Mutations in a minibinder against a TetR/AcrR family regulator

The target is a TetR/AcrR family transcriptional regulator from the Alteromonas/Salinimonas group.

Target sequence: MYEPNTLLDKATELFWQKGYQATSMRDIQQALDLRPGSLYSRFQGKSELFEKVIVHYAEQILARLEQTAQSEDGFEATRDMFRQELIKPAELRYQRQCLLLNALAQSSKLEDRAAQALEHAMAKMLQGFIGLAAALQEKSLISGEVAPAQVGQWLQIQFVGLRNAAYFANDDEQVMYFIDKLIIDLQSEWPAS

Starting binder: MDYEYLKNTVKFIIKYAGPFSVDSALRVIFFVIYMYAKRNGGIDEDDLKELLKLIEDFIKRHQ

A model of the two together, with the target as the first chain:
């Protein structure tokens, strides 16, 4: 018997690998190791499962952003979180694509509840980046003269772009160079006094 | 598939850039276009026109 988080972890990996549209109910049965009757008794379909995956994934990333924000090693903790998100072993390279970003591009093809969950997940992600920005400001690592929302919004855009660039990068050293550049840019855009 | 990921990234940046992030958003957009083109040995003309249209509309909205 699988714990609920274990099932959602497996479903998250499946949708990350194949995408929402290409994932069949048979794929879900196999990945979750569920008999057909058990699958439908837990979820009323692919859309409901994907909704739960969206929420689950967003909660995991938000928790990592909150943990990073609480660290005393501000910039180093931020750098380490980005490294862990962007550098994956070869068998997990599909994780360099953002699950939520690909879902957003196809949001018009999602049922209303899943589309709403996606929009709420993106708002949570932004709040995570705002919280990280606020923590860096509180530690006087970057300027406190601008609203944390402005810095957090900037940081989210930079991270999303960096994730895309890392997908096309030649090797992990190049990805680390991009991460280090982002950390420098964060300091340059809002220099501490 | 690679182009679709690039386009989705550009659309995200455009959608979620605030008025104070336009300059930074444009820098990131051209960075990801460059990385894509470098990896793929260039970019298809119709694809580039599509991206440039998205960028033009973004710039006009924030004049």
């Amino acid at each position: 018997m699988y714990e609920p988080n274990t099932l959602l972890d497996k479903a998250t990996e499946l949708f990350w690998q194949k995408g929402y549209q290409a994932t069949s109910m048979r794929d879900i049965q196999q990945a979750l190791d569920l008999r057909p009757g058990s699958l439908y008794s837990r979820f009323q379909g692919k859309s409901e499962l994907f909704e739960k995956v969206i929420v689950h994934y967003a909660e995991q990333i938000l928790a990592r952003l909150e943990q990073t924000a609480q660290s005393e090693d501000g910039f180093e903790a931020t750098r380490d979180m980005f490294r862990q998100e962007l550098i994956k072993p070869a068998e997990l390279r599909y994780q360099r694509q953002c699950l939520l970003l690909n879902a957003l591009a196809q949001s018009s093809k999602l049922e209303d509840r899943a589309a709403q969950a996606l929009e709420h997940a993106m708002a949570k992600m932004l709040q995570g980046f705002i919280g990280l920005a606020a923590a860096l400001q509180e530690k006087s690592l970057i300027s406190g003269e601008v609203a944390p929302a402005q810095v957090g919004q900037w940081l989210q855009i930079q991270f999303v772009g960096l994730r895309n660039a890392a997908y096309f990068a030649n090797d992990d050293e190049q990805v680390m160079y991009f991460i280090d550049k982002l950390i420098i840019d964060l300091q340059s855009e809002w220099p501490a006094s | 598939m690679d182009y679709e990921y690039l386009k989705n990234t550009v659309k995200f940046i455009i959608k979620y850039a605030g008025p104070f992030s336009v300059d930074s958003a444009l820098r990131v957009i051209f960075f990801v276009i460059y990385m894509y083109a470098k990896r793929n040995g260039g970019i298809d003309e119709d694809d580039l026109k599509e991206l440039l249209k998205l960028i033009e509309d973004f710039i006009k909205r924030h004049q």

All structures and outcomes below are computed predictions, and none has been tested in the laboratory.

1. The first mutant carries Y5M and S21Q. In the binder's first helix, Y5 hydrogen-bonds to the backbone of target R96 and C98 and lies against Q97, L101, N164 and Y167; in the second, S21 grazes target Q153 and I157. The predicted effect is positive, and this mutant becomes the template, the best design so far, on which further mutations are made. M5 retains only target Q97 and Y167, while Q21 reaches target W154 and I157 and hydrogen-bonds to the Q150 backbone. The longer glutamine probably supplies the gain, though neither mutation is tested alone.

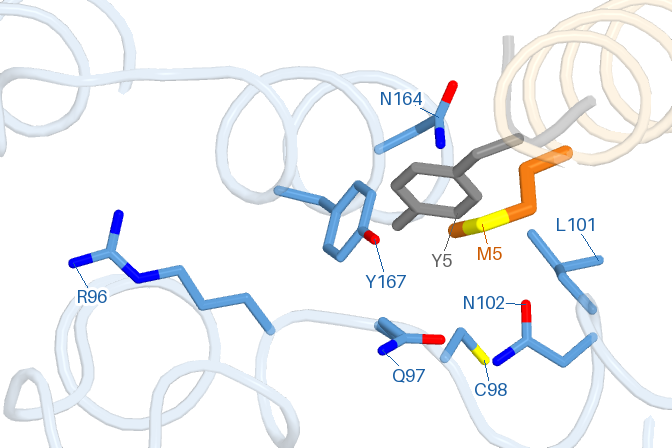
Y5M near target Q97, L101, N164 and Y167, with the old side chain in gray, the new one in orange and target residues in blue. These views use one predicted model apiece and draw its polar contacts as dashes; the description keeps to bonds found in a majority of the models.

2. M5R, F12M, Y34K and R39N come next. Binder M5 touches target Q97 and Y167, F12 sits among L101, M122, Q156 and V160, Y34 brushes Q174, and R39 meets F168 and hydrogen-bonds to N170. Together they have a negative predicted effect. R5 and N39 form hydrogen bonds to target Q97 and the F168 backbone respectively, but M12 touches only L101 and L104, and K34 has no stable partner. New polar bonds may not compensate for thinner hydrophobic packing.

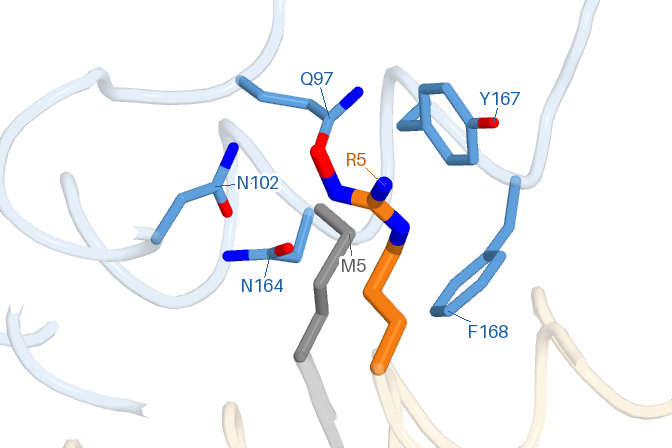
M5R beside target Q97, Y167 and F168.

3. I13V and F20L shrink the binder side chains resting on target I157 and Q150, respectively. The predicted effect is negative. Both replacements keep their partners, so the contacts offer little explanation; smaller side chains may simply bury less surface.

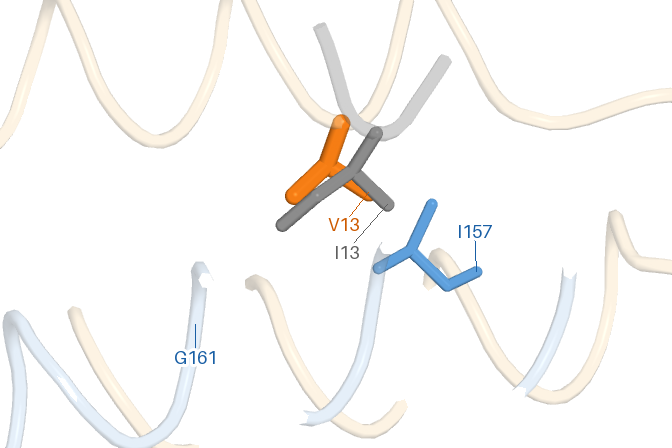
I13V with target I157 and G161.

4. This mutant combines I13R, Q21S, F31L and Y36H. Binder I13 contacts target I157, Q21 spans Q150, W154 and I157, F31 covers L162, A165 and F178, and Y36 leans on F168. The predicted effect is strongly negative, and the binder cannot be placed reliably. Burying a charge against target I157 is a plausible cause, but the other mutations also give up size or hydrophobicity.

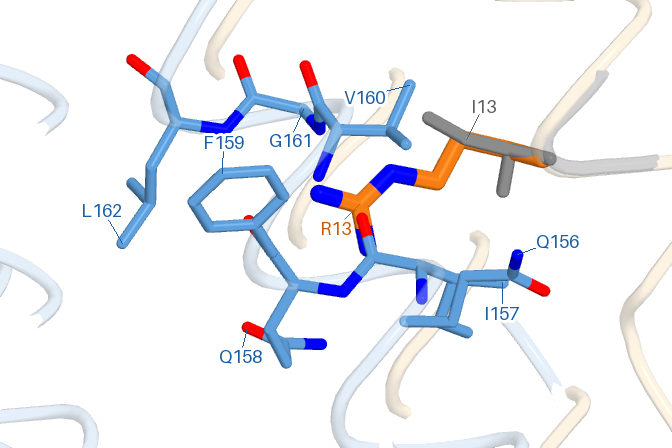
I13R near target I157, V160 and G161, with the mutant superimposed on the template's pose.

5. F31Y adds a hydroxyl to the binder ring lying on target L162, A165 and F178, and K38Y replaces a lysine at the margin of target Q174. A large negative effect is predicted. Y31 loses target L162, Y38 only skims N170, and binder M35 leaves A169 and Q174 for F178. The nonpolar patch may accommodate a hydroxyl poorly, although K38Y could also be responsible.

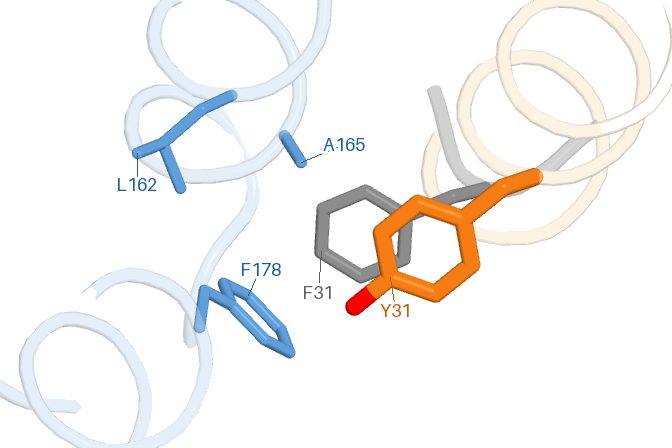
F31Y against target L162, A165 and F178.

6. F12M is paired with Y34H. Binder F12 occupies the patch formed by target L101, M122, Q156 and V160, while Y34 has only a glancing contact with Q174. The predicted effect is neutral, and the template is retained. M12 lies against target L101, L118 and M122, and H34 makes no lasting contact. Methionine therefore seems tolerable here, suggesting that mutant 2 owes its decline at least partly to its other mutations.

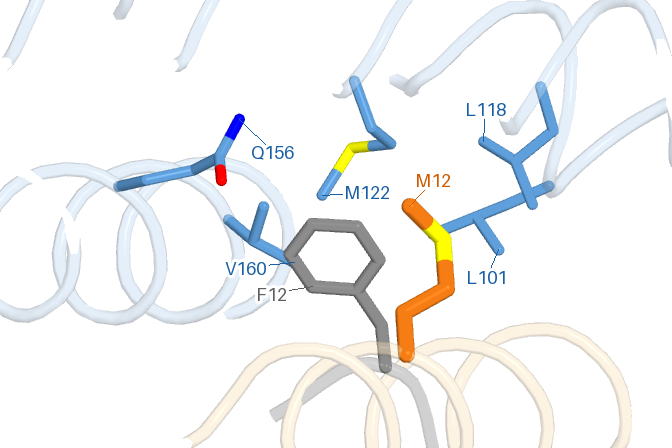
F12M among target L101, L118, M122 and V160.

7. F12W enlarges the binder ring at target L101 and M122, and R39F replaces the arginine contacting target F168 and N170. For this pair the predicted effect is negative. W12 keeps the old partners and adds target I157, whereas F39 shifts to A169 and D171. Losing arginine's hydrogen bond and setting a nonpolar ring beside an acid may be costly, or tryptophan may crowd its site.

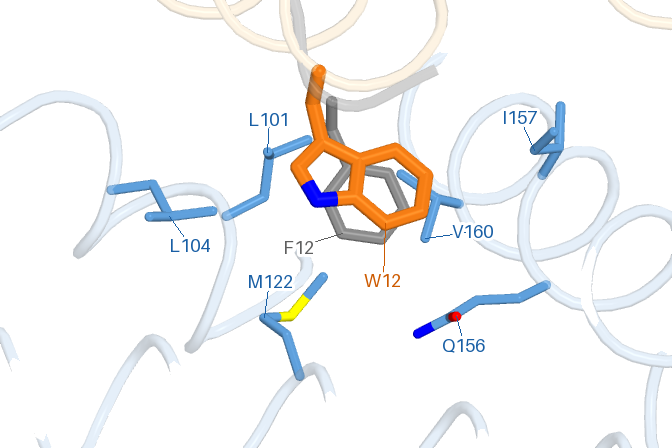
F12W among target L101, M122, I157 and V160.

8. The mutations are F12R, A25V, V32L and R39M. Binder F12 contacts the target L101 patch, A25 grazes I157, V32 lies over G161, N164 and F168, and R39 engages F168 and N170. The predicted effect is sharply negative, with no dependable binding arrangement. Arginine among the target's hydrophobic side chains is a likely cause, though the larger residues at binder positions 25 and 32 may contribute.

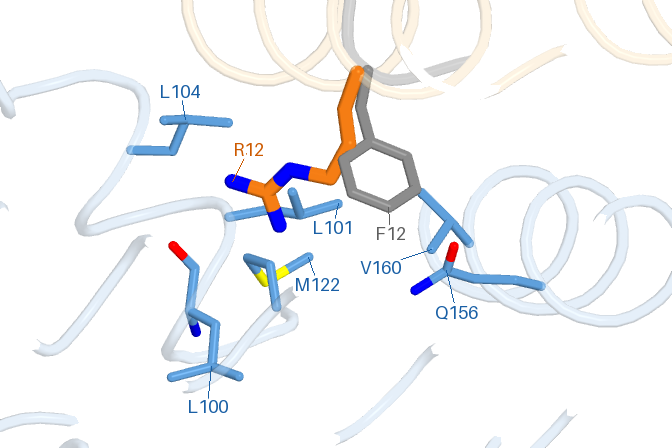
F12R near target L101, M122 and V160, with the mutant overlaid on the template's pose.

9. D2H changes a residue touching target F168, and F12V removes the binder ring from the patch around target L101 and V160. Essentially no effect is predicted, so the template stands. H2 stays on target F168, V12 contacts L101, L104 and V160, and binder Y16 now meets M122. Position 12 apparently can do without an aromatic ring, perhaps helped here by its neighbor.

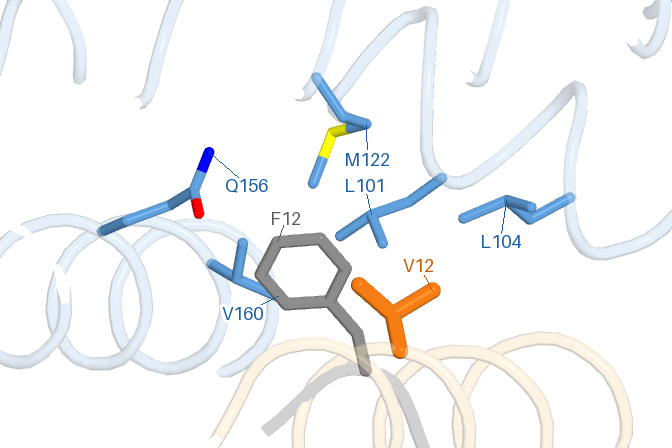
F12V among target L101, L104 and V160.

10. M5I, L6Y, F20L and Y36M are introduced together. Binder M5 contacts target Q97 and Y167, L6 just reaches N164, F20 rests on Q150, and Y36 on F168. Their predicted effect is strongly negative. I5 and Y6 both reach target F168 and L20 stays on Q150, but M36 loses steady contact, and binder Q21 and F31 lose target W154 and L162, respectively. Looser packing along the second helix may outweigh the additions on the first.

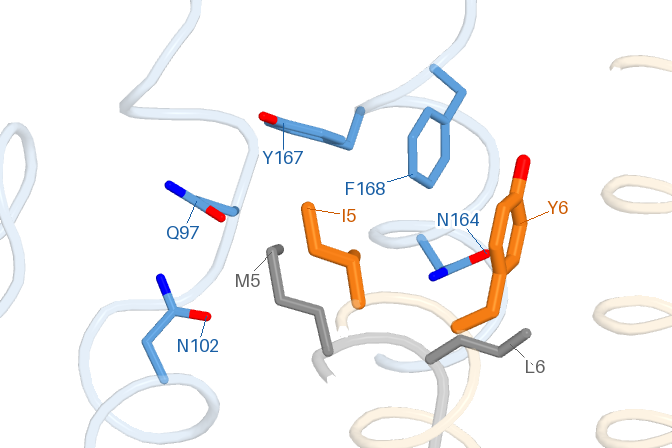
M5I and L6Y near target Q97, N164, Y167 and F168.

11. F12H alters the binder ring in the target L101 patch, and Q21T shortens the side chain spanning target Q150, W154 and I157. Here the predicted effect is negative. H12 keeps only target L101, while T21 hydrogen-bonds to Q153 and retains W154 but loses Q150 and I157. Histidine is probably too polar for its surroundings, and threonine may lack glutamine's reach.

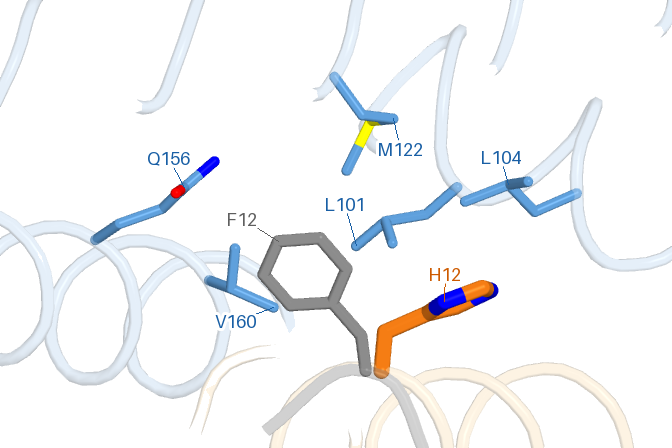
F12H near target L101, M122 and V160.

12. I13Y and V32Y put tyrosines where the binder touches target I157 and the surface of G161, N164 and F168, respectively. A negative effect is predicted. The binder docks differently, with Y13 still on target I157 but Y32 at the fringe of E119 and M122. The original close fit over target G161 may leave no room for these rings.

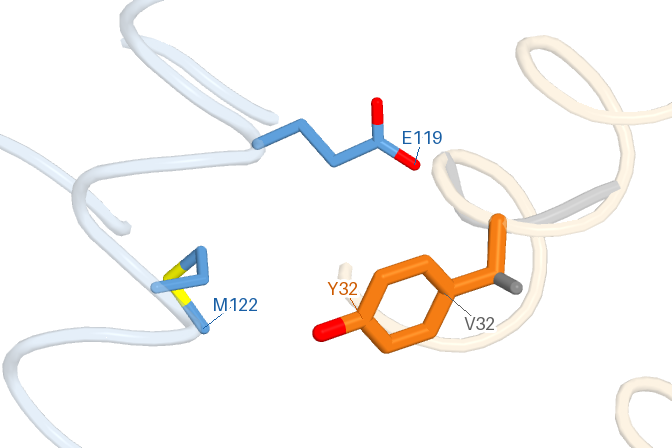
V32Y near target E119 and M122, with the template binder superimposed on the new pose.

13. M5Y restores the starting residue where methionine touches target Q97 and Y167, and N8A trims a binder side chain resting on target A105. The predicted effect is positive, making this the new template. Y5 contacts target Q97, L101, N102 and N164 and hydrogen-bonds to the C98 backbone, while A8 fits against L104 and A105. Tyrosine offers both a broad face and a hydroxyl, and the small, helix-favoring alanine may allow closer approach. Their contributions cannot be separated, but the result supports Q21 as the source of the gain in mutant 1.

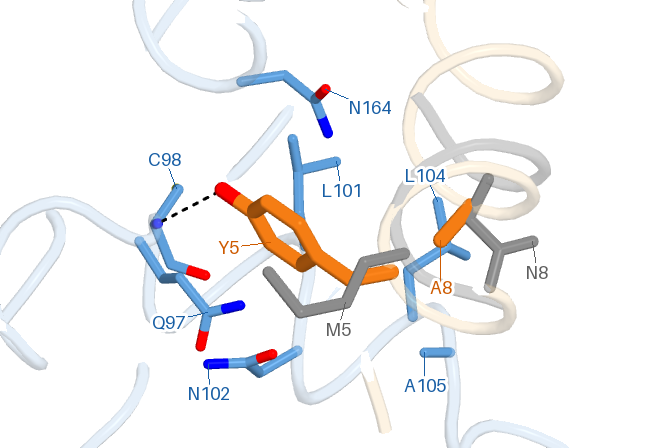
M5Y and N8A along target Q97, C98, L101, L104 and A105.

14. A8L and I13L place leucines at the binder positions facing target L104 and A105, and target I157, respectively. The pair's predicted effect is negative. L13 adds target V160 and G161, but L8 loses L104, and binder Q21 loses I157. Leucine's shape may hold the two proteins slightly apart at either site.

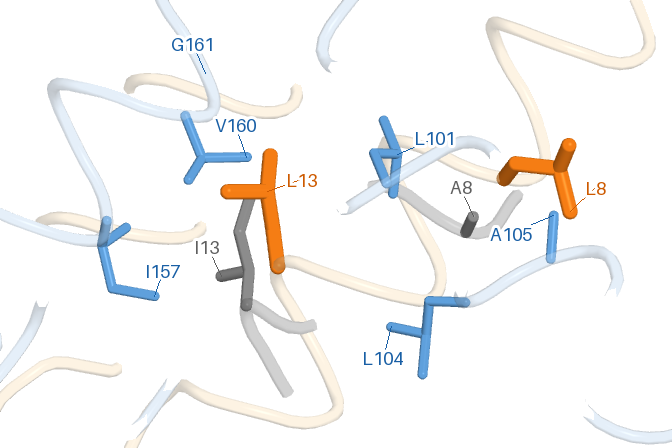
A8L and I13L near target L104, A105, I157 and V160.

15. F12I changes the binder residue lying on target L101, M122, Q156 and V160, and N40M replaces one that skims target F168. The predicted effect is negligible, and the template is unchanged. I12 contacts target L101, L104, M122 and V160, while M40 finds no consistent partner. Again, an aliphatic side chain seems adequate at position 12.

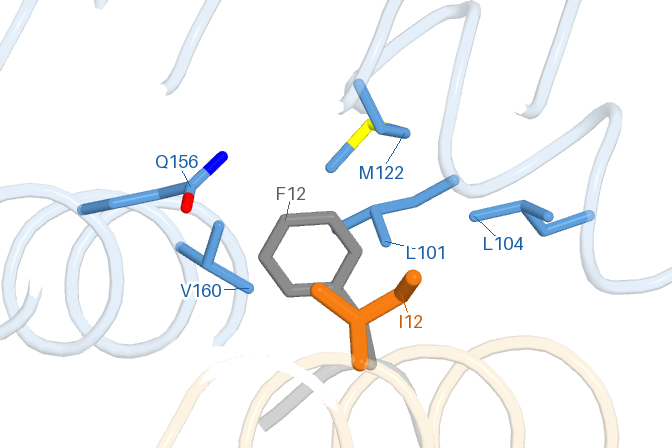
F12I among target L101, L104, M122 and V160.

16. This mutant carries Y16S, V32M, R39H and N40H. Binder Y16 lies on target M122 and L126, V32 on G161 and N164, R39 touches F168 close to the like-charged R93, and N40 grazes F168. The predicted effect is positive, and all four mutations enter the template. S16 touches target I157 and hydrogen-bonds through its backbone to Q153, M32 keeps valine's partners, and both histidines lie against F168. Binder T9, F12 and S24 gain contacts with target V160, L104 and Q158, respectively. Closer seating and relief of charge repulsion are plausible reasons, but no single mutation can be credited.

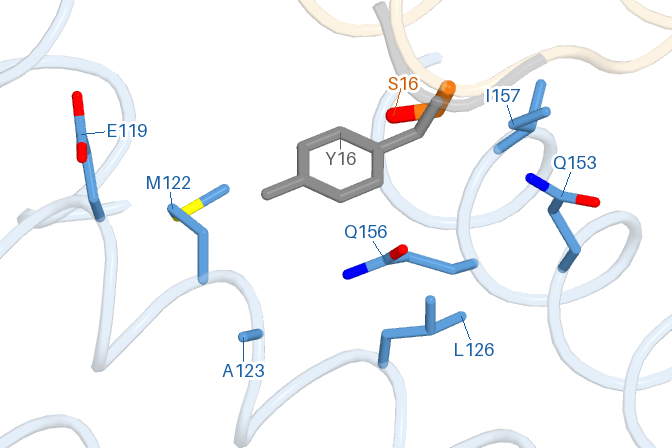
Y16S near target M122, L126, Q153 and I157.

17. D2I, Y5V, M32T and M35I all introduce beta-branched residues. Binder D2 touches target F168, Y5 bridges Q97, C98, L101, N102 and N164, M32 covers G161 and N164, and M35 spans A165, F168, A169 and F178. The combination has a negative predicted effect. I2 stays on target F168, but V5 retains only N102, T32 only N164, and I35 only A165 and F168. The shorter side chains probably lack reach and may suit the helices less well.

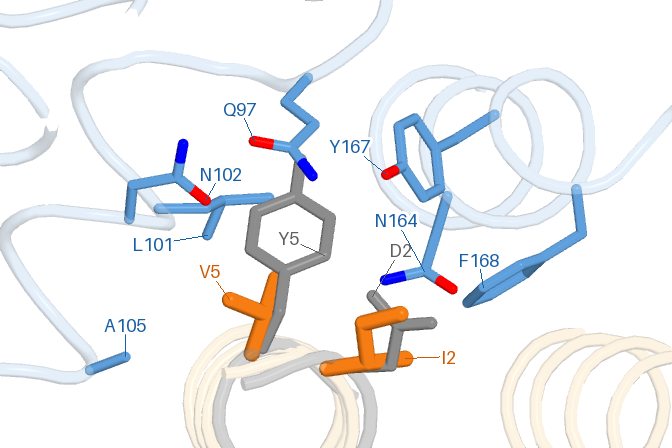
Y5V and D2I near target Q97, L101, N102 and F168.

18. D2N, E4N, F12I and M35F are combined. Binder D2 contacts target F168, E4 brushes A105, F12 fills the patch around L101 and V160, and M35 reaches from A165 and F168 to A169 and F178. The predicted effect is negative. N2 and F35 both lose target F168, although F35 gains Q174; N4 remains marginal, and I12 loses Q156 and V160. Since F12I appears tolerated in mutant 15, reduced coverage of target F168 is a likelier cause.

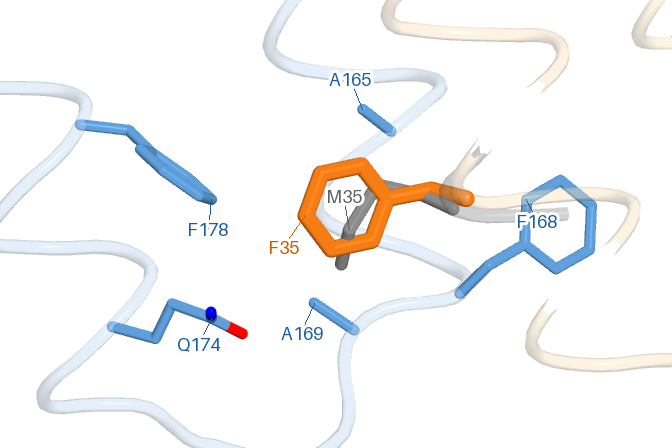
M35F among target A165, F168, A169, Q174 and F178.

The best design is mutant 16, which differs from the start by N8A, Y16S, S21Q, V32M, R39H and N40H. Their combined predicted effect is strongly positive, and the interface is modelled with confidence.

Final binder: MDYEYLKATVKFIIKSAGPFQVDSALRVIFFMIYMYAKHHGGIDEDDLKELLKLIEDFIKRHQ

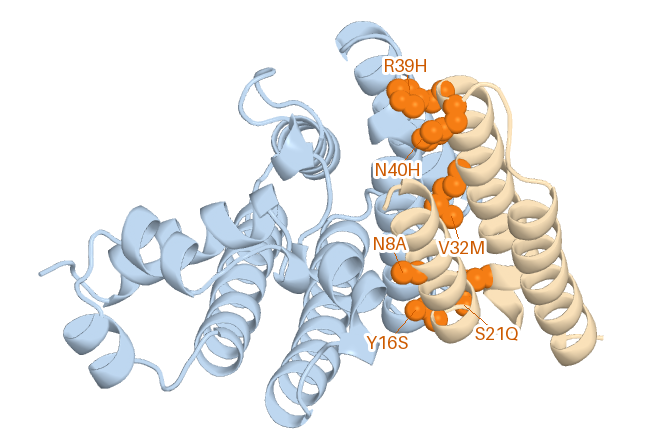
The final complex, with the target in pale blue, the binder in pale orange and side chains that differ from the start as orange spheres.

The predictions favor two helices presenting a largely hydrophobic face, with hydrogen bonds at selected points. On the binder's first helix, they favor Y5 against target Q97 and the C98 backbone, a small residue at position 8 against L104 and A105, T9 hydrogen-bonded to N164, and I13 on I157. Binder position 12, facing target L101 and V160, accepts phenylalanine, methionine, valine or isoleucine, and position 16 can be as small as serine.

On the second helix, the predictions favor binder F20, Q21 and S24 along target Q150 to Q158, V28 and flexible M32 over G161, and F31 and M35 on A165 and F178. Target F168 is best surrounded, by binder D2, M35, Y36, H39 and H40. Although the mutations are only tested in combination, the predictions argue against arginine at binder position 12 or 13, histidine at 12, tyrosine at 13, 31 or 32, and smaller side chains at 20, 21, 31 or 36.